# Mutating a minibinder against a cyclic nucleotide-binding domain-containing protein

The target was a cyclic nucleotide-binding domain-containing protein from Hyphomicrobiales.

Target sequence: MTIEKCINEYDASEMIFEEGSTGRELFVVLDGKVDIVKNSGADRTVIVTLGKGEFFGEMAVIDGSARSASAVAAIAGTRVMRINHARFVYLVSQQPAFALMIMDALSKRLRASNAVNFRTAAP

Starting binder sequence: DDDFDPIEFVIYVAFFQKGYGSEETLDELYEKVKENMKDPEHKKLFTELYEKIKNGEKLSSEDMDLLIEVLNQ

Folding the sequences together gives this model.
């Protein structure tokens, strides 16, 4: 087994993947921090910062779309595990809880987005 | 053994430490990993790391390095 071949380590500000690229891997943060970044011309906006135990890149693995944002290591020593599409399908087949964890996280992200976009408090 | 995938355990630990999954499943994966380990010293170190996880302790960078080393067989 070559578990180390599935783990990448990054310096601060090093790009993991770029918005618009075609990678089909999901990543899990093992240590450090990862910024999810959208570009608007020359400006960069950090959408969210992910820490240990959090995942990113799932949309490309699930639906085959291009990367919707860039992923950048926020601090030196950031380590992520790469999970390609075939391995993701395998993991879900063995432990459906992986899929439920992803769905739960996406549901929370969606509820947070809806709270901002569709204010439920009195106007 | 090709039936064993230590990557599954590492990912589950990462998610478990964020509050996902169940202790029952974590214990099952732990036993599966331990059962397939050949090196007694690695098995001992793995057991010690697992006790930290079960106690709710966050694995340091050094702990993560050790976990990867003992599983990289």
């Amino acid at each position: 087994m070559t578990i180390e071949k599935c783990i990448n380590e990054y310096d601060a500000s090093e790009m993991i993947f770029e918005e618009g690229s075609t990678g089909r891997e999901l990543f899990v943060v093992l240590d450090g921090k990862v910024d999810i970044v959208k570009n608007s011309g020359a400006d960069r906006t950090v959408i969210v910062t992910l820490g240990k135990g959090e995942f990113f890149g799932e949309m490309a693995v699930i639906d085959g779309s291009a990367r919707s944002a860039s992923a950048v290591a926020a601090i030196a020593g950031t380590r992520v595990m790469r999970i390609n599409h075939a391995r993701f399908v395998y993991l879900v087949s063995q432990q459906p809880a992986f899929a439920l964890m992803i769905m739960d996280a996406l549901s929370k992200r969606l509820r947070a987005s809806n709270a901002v976009n569709f204010r439920t408090a009195a106007p | 053994d090709d039936d064993f995938d230590p990557i599954e355990f590492v990912i589950y630990v990462a998610f478990f430490q964020k509050g996902y999954g169940s202790e029952e499943t974590l214990d099952e994966l732990y036993e599966k990993v331990k059962e397939n380990m050949k090196d007694p010293e690695h098995k001992k170190l793995f057991t010690e790391l697992y006790e930290k996880i079960k106690n709710g302790e966050k694995l340091s960078s050094e702990d993560m390095d050790l976990l990867i080393e003992v599983l990289n067989q």

All structures and effects were computed rather than measured, with each outcome resting on how a structure prediction model scored the interface.

## 1. Position 4

Mutating F to M at position 4, in the binder's first helix, gave higher predicted affinity. The phenylalanine had found no steady partner, whereas methionine lay against target R87 and Y90. Binder D3 also reached target M1, although binder D5 lost its salt bridge to R87. A flexible chain probably fitted this surface more easily than a rigid ring. The variant became the parent sequence.

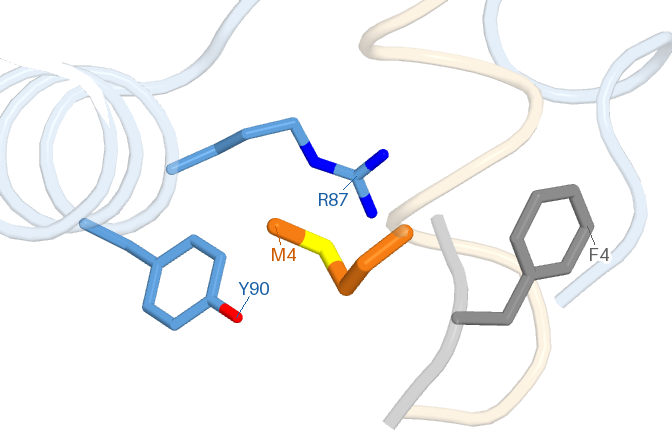
F to M at position 4 beside target R87 and Y90, with the old binder overlaid on the new pose (old side chain gray, new orange, target residues blue). Each close-up shows one of several predicted models, with close polar atoms joined by dashes; the text goes by what most predictions agree on, which may be fewer bonds.

## 2. Position 8

The variant with E to I at position 8, one helical turn along, came out far behind in the prediction and was dropped. Glutamate had touched target L91, Q95 and F98 and hydrogen-bonded to Q95. Isoleucine lost both that bond and F98, while binder M4 left target R87 and Y90. The shorter, β-branched side chain may have lacked the necessary reach.

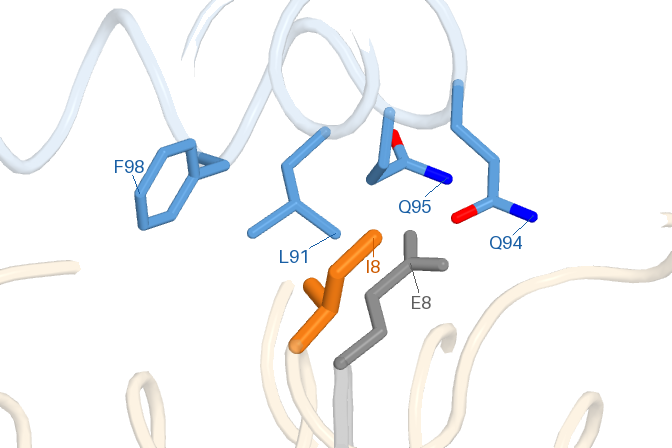
E to I at position 8, with target L91, Q94, Q95 and F98.

## 3. Positions 8, 15, 58 and 72

This variant combined E to F at position 8, F to Y at position 15, K to Q at position 58 and N to D at position 72. It was superior by the score and became the parent sequence.

In the binder's first helix, F8 gave up the hydrogen bond to target Q95 but spread over Q95, A97, F98 and M101, a largely nonpolar patch suited to a ring. Binder Y15 kept target M101 and exchanged its other packing for a hydrogen bond to D104. Binder Q58, in a loop, only grazed target K52. In the fourth helix, binder D72 retained hydrogen bonds to the backbone of target I3 and E4, despite the like charge of E4. No single mutation could be credited with the gain.

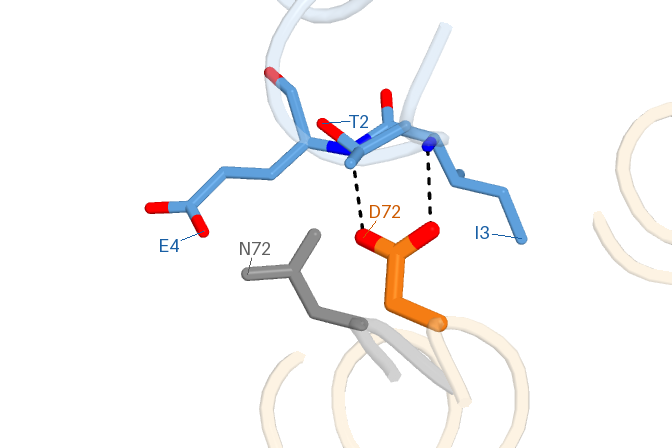
N to D at position 72, with target T2, I3 and E4.

## 4. Position 8

Predicted affinity was much lower after F to D at position 8, so phenylalanine stayed. Aspartate formed a salt bridge with target R87 and touched L91, but abandoned the patch around F98. Binder Y15 also lost its bond to target D104. As with isoleucine, failure to reach F98 accompanied a large loss, which the new ion pair apparently could not offset.

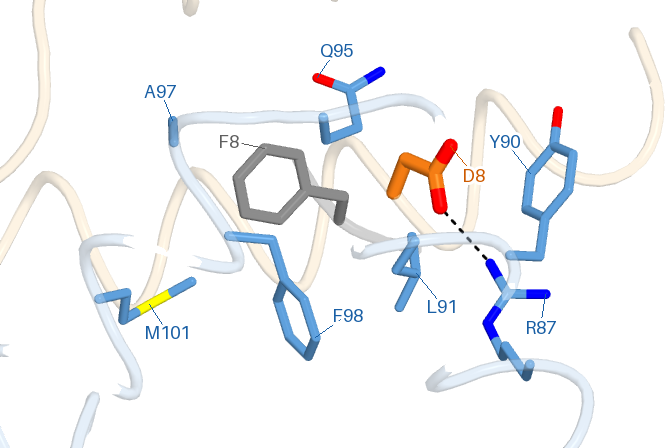
F to D at position 8, with target residues including R87, L91, Q95 and F98.

## 5. Position 72

Changing D to Q at position 72 left predicted affinity about the same, and the parent sequence was retained. Glutamine still rested on target I3 and E4 and removed the like-charge pairing, but lost the hydrogen bonds to their backbone. These effects may have cancelled, or each may have been small.

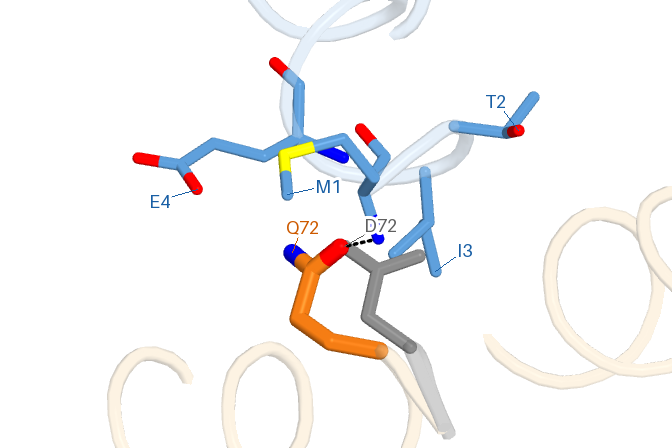
D to Q at position 72, with target M1, T2, I3 and E4.

## 6. Positions 7 and 15

Together, I to E at position 7 and Y to M at position 15 came out level in the prediction and were not adopted. Binder E7 kept target M81, lost I3 and turned packing against R87 into a salt bridge. Binder M15 lay against target F55 and M101 without bonding to D104. Polar and nonpolar contacts were thus traded in both directions, possibly masking individual effects.

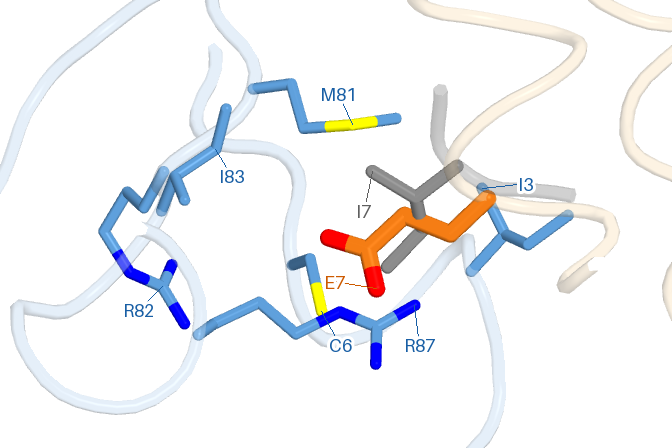
I to E at position 7, with target residues including I3, M81 and R87.

## 7. Positions 20 and 68

Pairing Y to F at position 20 with I to Y at position 68 was expected to reduce affinity, and neither was kept. Binder residue 20, in a loop, still touched target K108, and residue 68, in the fourth helix, still met target I3, E4 and I7. These unchanged partners explained little, although the loss of a backbone hydrogen bond between binder L59 and target K52 may have contributed.

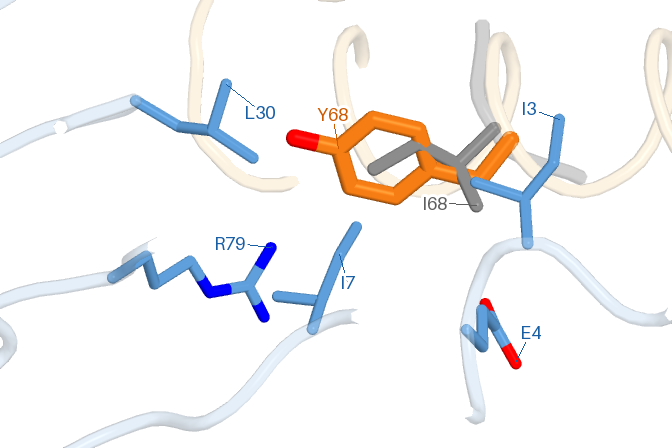
I to Y at position 68, with target I3, E4, I7, L30 and R79.

## 8. Position 65

With D to S at position 65, in the fourth helix, the binder came out ahead in the prediction. A salt bridge to target R79 became a hydrogen bond. Among other shifts, binder M64 gained target L30, and binder F8 exchanged target M101 for L91. The small hydroxyl side chain may have let the helix settle more favorably while still engaging the arginine. Serine entered the parent sequence.

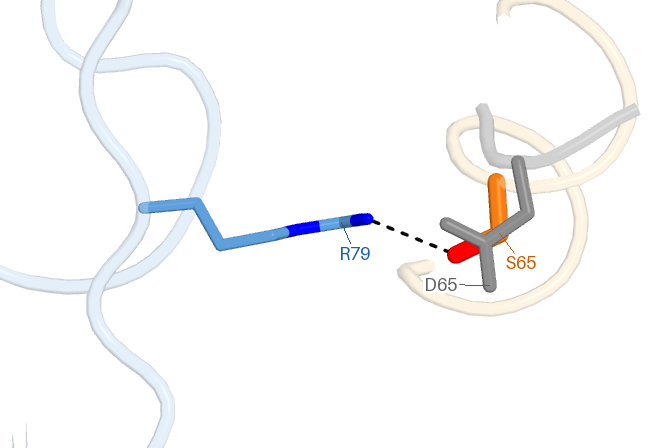
D to S at position 65, with target R79.

## 9. Position 4

The score was essentially unmoved by M to Q at position 4, and methionine remained. Glutamine lost target L91 but still lay along R87 and Y90, adding a hydrogen bond to R87. This suggested that length and flexibility mattered more here than strictly nonpolar character.

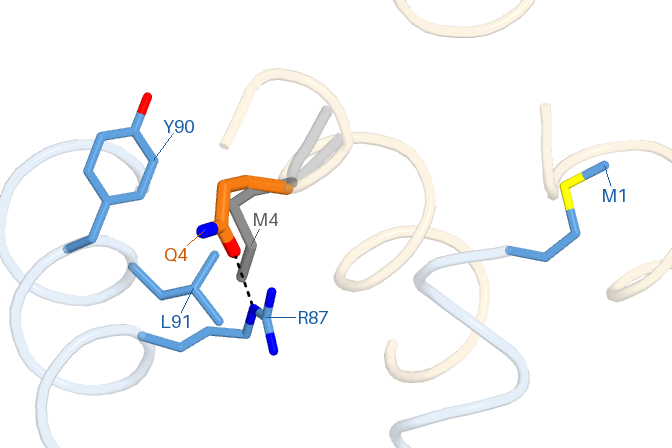
M to Q at position 4, with target M1, R87, Y90 and L91.

## 10. Positions 3, 7, 14 and 20

This variant carried D to M at position 3, I to E at position 7, A to W at position 14 and Y to Q at position 20. It was far inferior by the score and was discarded.

Binder M3 still touched target M1, binder E7 again paired with target R87, and binder Q20 only skimmed target D104 and K108. Tryptophan covered target K52 and G53, where alanine had met K52 alone. Around it, binder V10, Q17 and K18 lost contacts with target L30, K52 and E54, respectively. Crowding by the large ring was a plausible cause, but was not isolated.

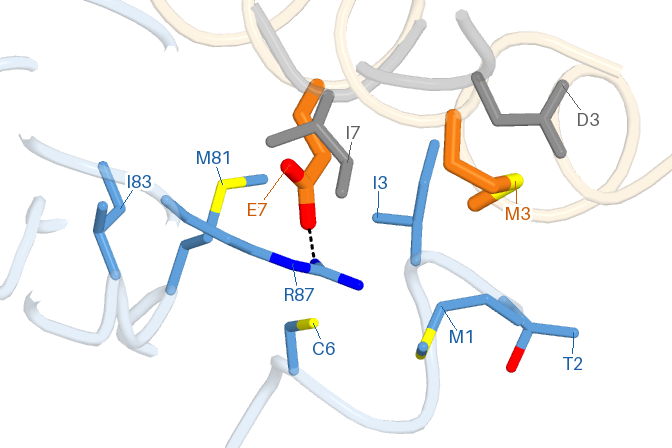
I to E at position 7 and D to M at position 3, with target residues including M1, I3, M81 and R87.

## 11. Positions 6 and 7

Introducing P to K at position 6 and I to M at position 7 was expected to enhance affinity, and both joined the parent sequence. Lysine, like proline, scarcely met target I3. Methionine kept target M1 and M81 and gave up I3 for C6 and R87. Binder D1 gained a backbone hydrogen bond with target Y90, and binder L71 reached target I3. Methionine's longer reach or the removal of proline's backbone constraint could have been responsible.

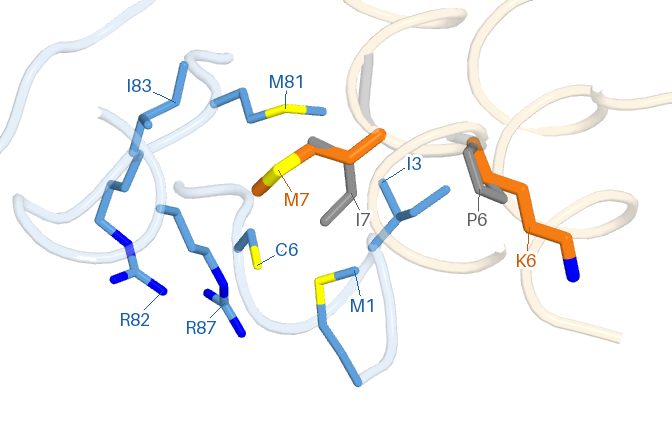
I to M at position 7 and P to K at position 6, with target residues including M1, I3, C6, M81 and R87.

## 12. Position 51

Predicted affinity held steady with E to L at position 51, in the third helix. Neither residue made lasting contact with the target, which probably explained why removing the charge mattered so little. The mutation was not kept.

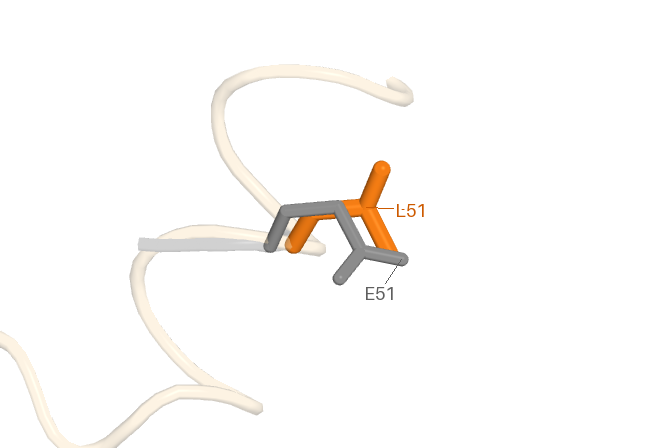
E to L at position 51, with no target residue near enough to draw.

## 13. Position 32

The mutation K to H at position 32, in the second helix, was comparable to the parent sequence by the score and was set aside. Lysine had only brushed target Q95, and histidine lost this seemingly dispensable contact.

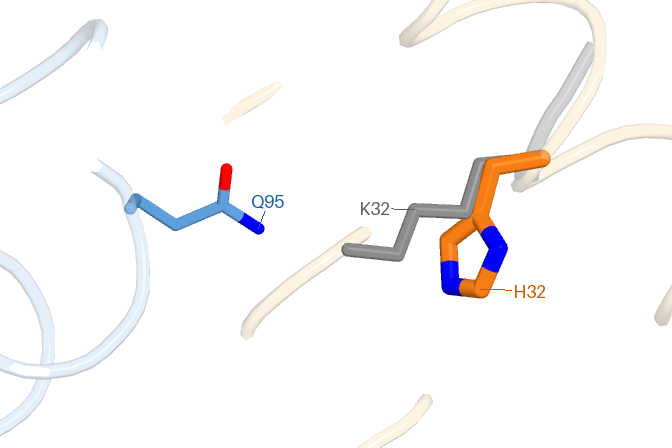
K to H at position 32, with target Q95.

## 14. Position 29

Changing L to T at position 29, also in the second helix, made no appreciable difference in the prediction, and leucine stayed. Its marginal contact with target Q95 disappeared, again suggesting that this helix contributed little directly to recognition.

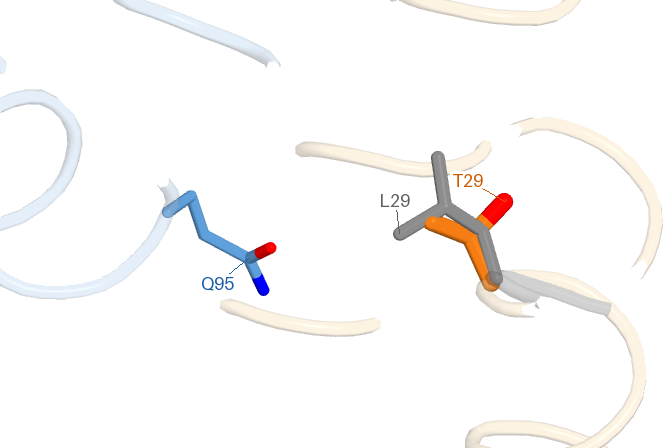
L to T at position 29, with target Q95.

## 15. Positions 8 and 65

Combining F to Q at position 8 with S to N at position 65 lowered predicted affinity, so the parent sequence stood. Glutamine kept target Q95 and F98 but lost L91 and A97. Asparagine still bonded to target R79, yet binder S61 lost its backbone hydrogen bond with that residue, and binder M64 left target L30. Either the reduced nonpolar coverage or the larger residue at position 65 could have been costly.

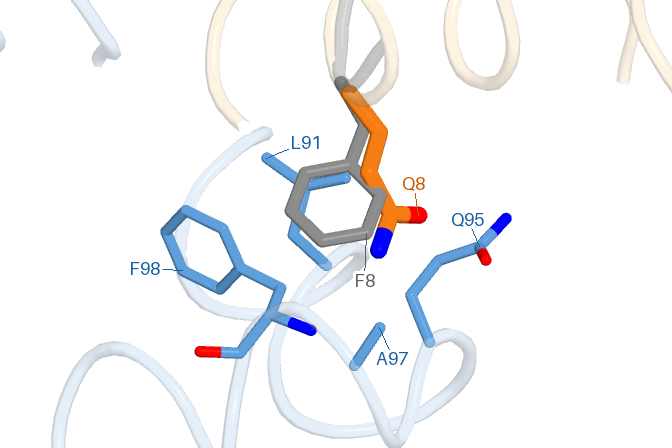
F to Q at position 8, with target L91, Q95, A97 and F98.

## 16. Positions 10 and 72

The variant with V to R at position 10 and D to L at position 72 fell far behind in the prediction and was rejected. It could not be placed reliably on the target, so its contacts were unknown. Valine, in the first helix, had rested on target L30 and M81, a nonpolar site probably ill suited to a long, charged residue. Leucine, for its part, lacked aspartate's hydrogen-bonding side chain.

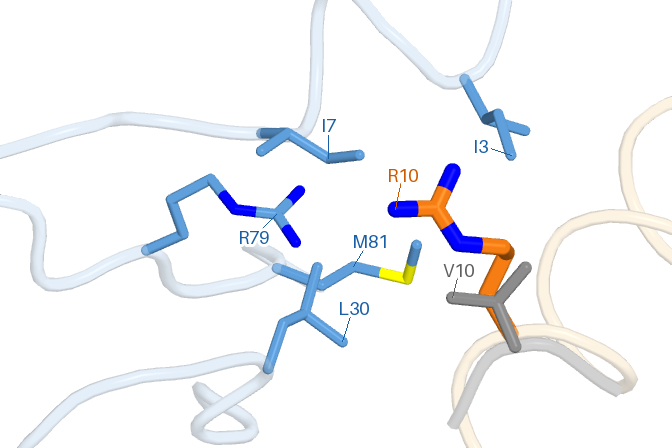
V to R at position 10, with target I3, I7, L30, R79 and M81.

## 17. Positions 1 and 72

Mutating D to E at position 1 and D to A at position 72 gave a variant inferior by the score, and both aspartates stayed. At the binder's N terminus, glutamate lost the backbone hydrogen bond with target Y90 and hardly touched it. Alanine kept only packing against target E4. Glutamine had shed the same hydrogen bonds at position 72 without penalty, so other losses may have mattered, including those between binder S61 and target D31 and between binder M64 and target L30.

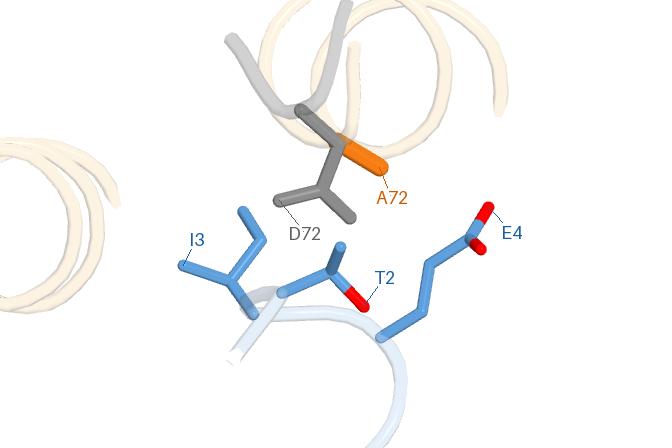
D to A at position 72, with target T2, I3 and E4.

## 18. Position 14

On its own, A to N at position 14, in the first helix, was expected to reduce affinity and was not retained. Asparagine still touched target K52, but binder Q17 lost its hydrogen bond to that lysine, and binder V10 and M64 both left target L30. Similar losses had accompanied tryptophan, suggesting that a small residue here allowed the helix to approach closely.

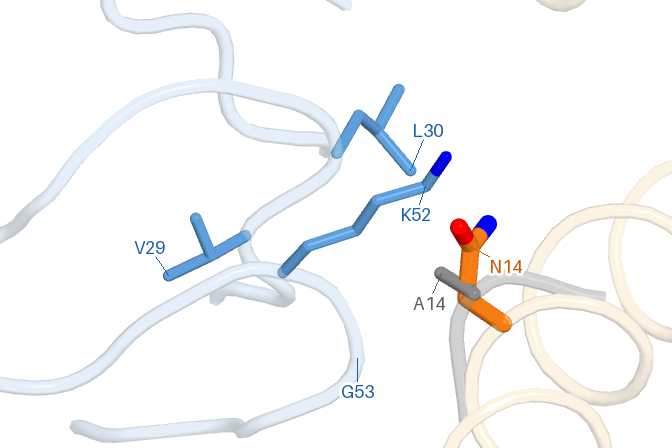
A to N at position 14, with target V29, L30, K52 and G53.

## The final design and the target's preferences

Variant 11 was the best overall, far ahead of the starting binder in the prediction and with a confidently modelled interface. Its new residues were M4, K6, M7, F8, Y15, Q58, S65 and D72.

Final binder sequence: DDDMDKMFFVIYVAYFQKGYGSEETLDELYEKVKENMKDPEHKKLFTELYEKIKNGEQLSSEDMSLLIEVLDQ

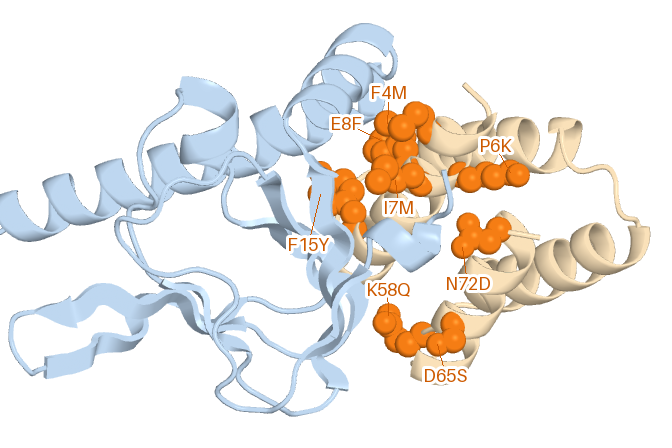
The final complex, with the target pale blue, the binder pale orange and side chains that differ from the start as orange spheres.

The predictions favored a first helix with a largely nonpolar face. Binder position 4 suited a long, flexible side chain against target R87 and Y90, and position 8 suited phenylalanine across target L91, Q95, A97 and F98. Binder M7, V10 and I11 gathered around target M81, while alanine was preferred at position 14. Binder Y15, Q17 and K18 added polar links to target D104, K52 and E54, although their separate contributions were not established.

In the fourth helix, the predictions favored a small hydrogen-bonding residue at position 65, facing target R79. This was accompanied by nonpolar packing of binder M64 on target L30 and of binder I68 and L71 on target I3. Polar aspartate and glutamine served about equally at position 72.

The clearest choices to avoid were isoleucine or aspartate at position 8 and asparagine at position 14. Combined mutations also cast doubt on arginine at position 10, bulky rings at 14 and 68, and nonpolar residues at 72. Overall, the predictions favored side chains of suitable size and reach more consistently than added salt bridges.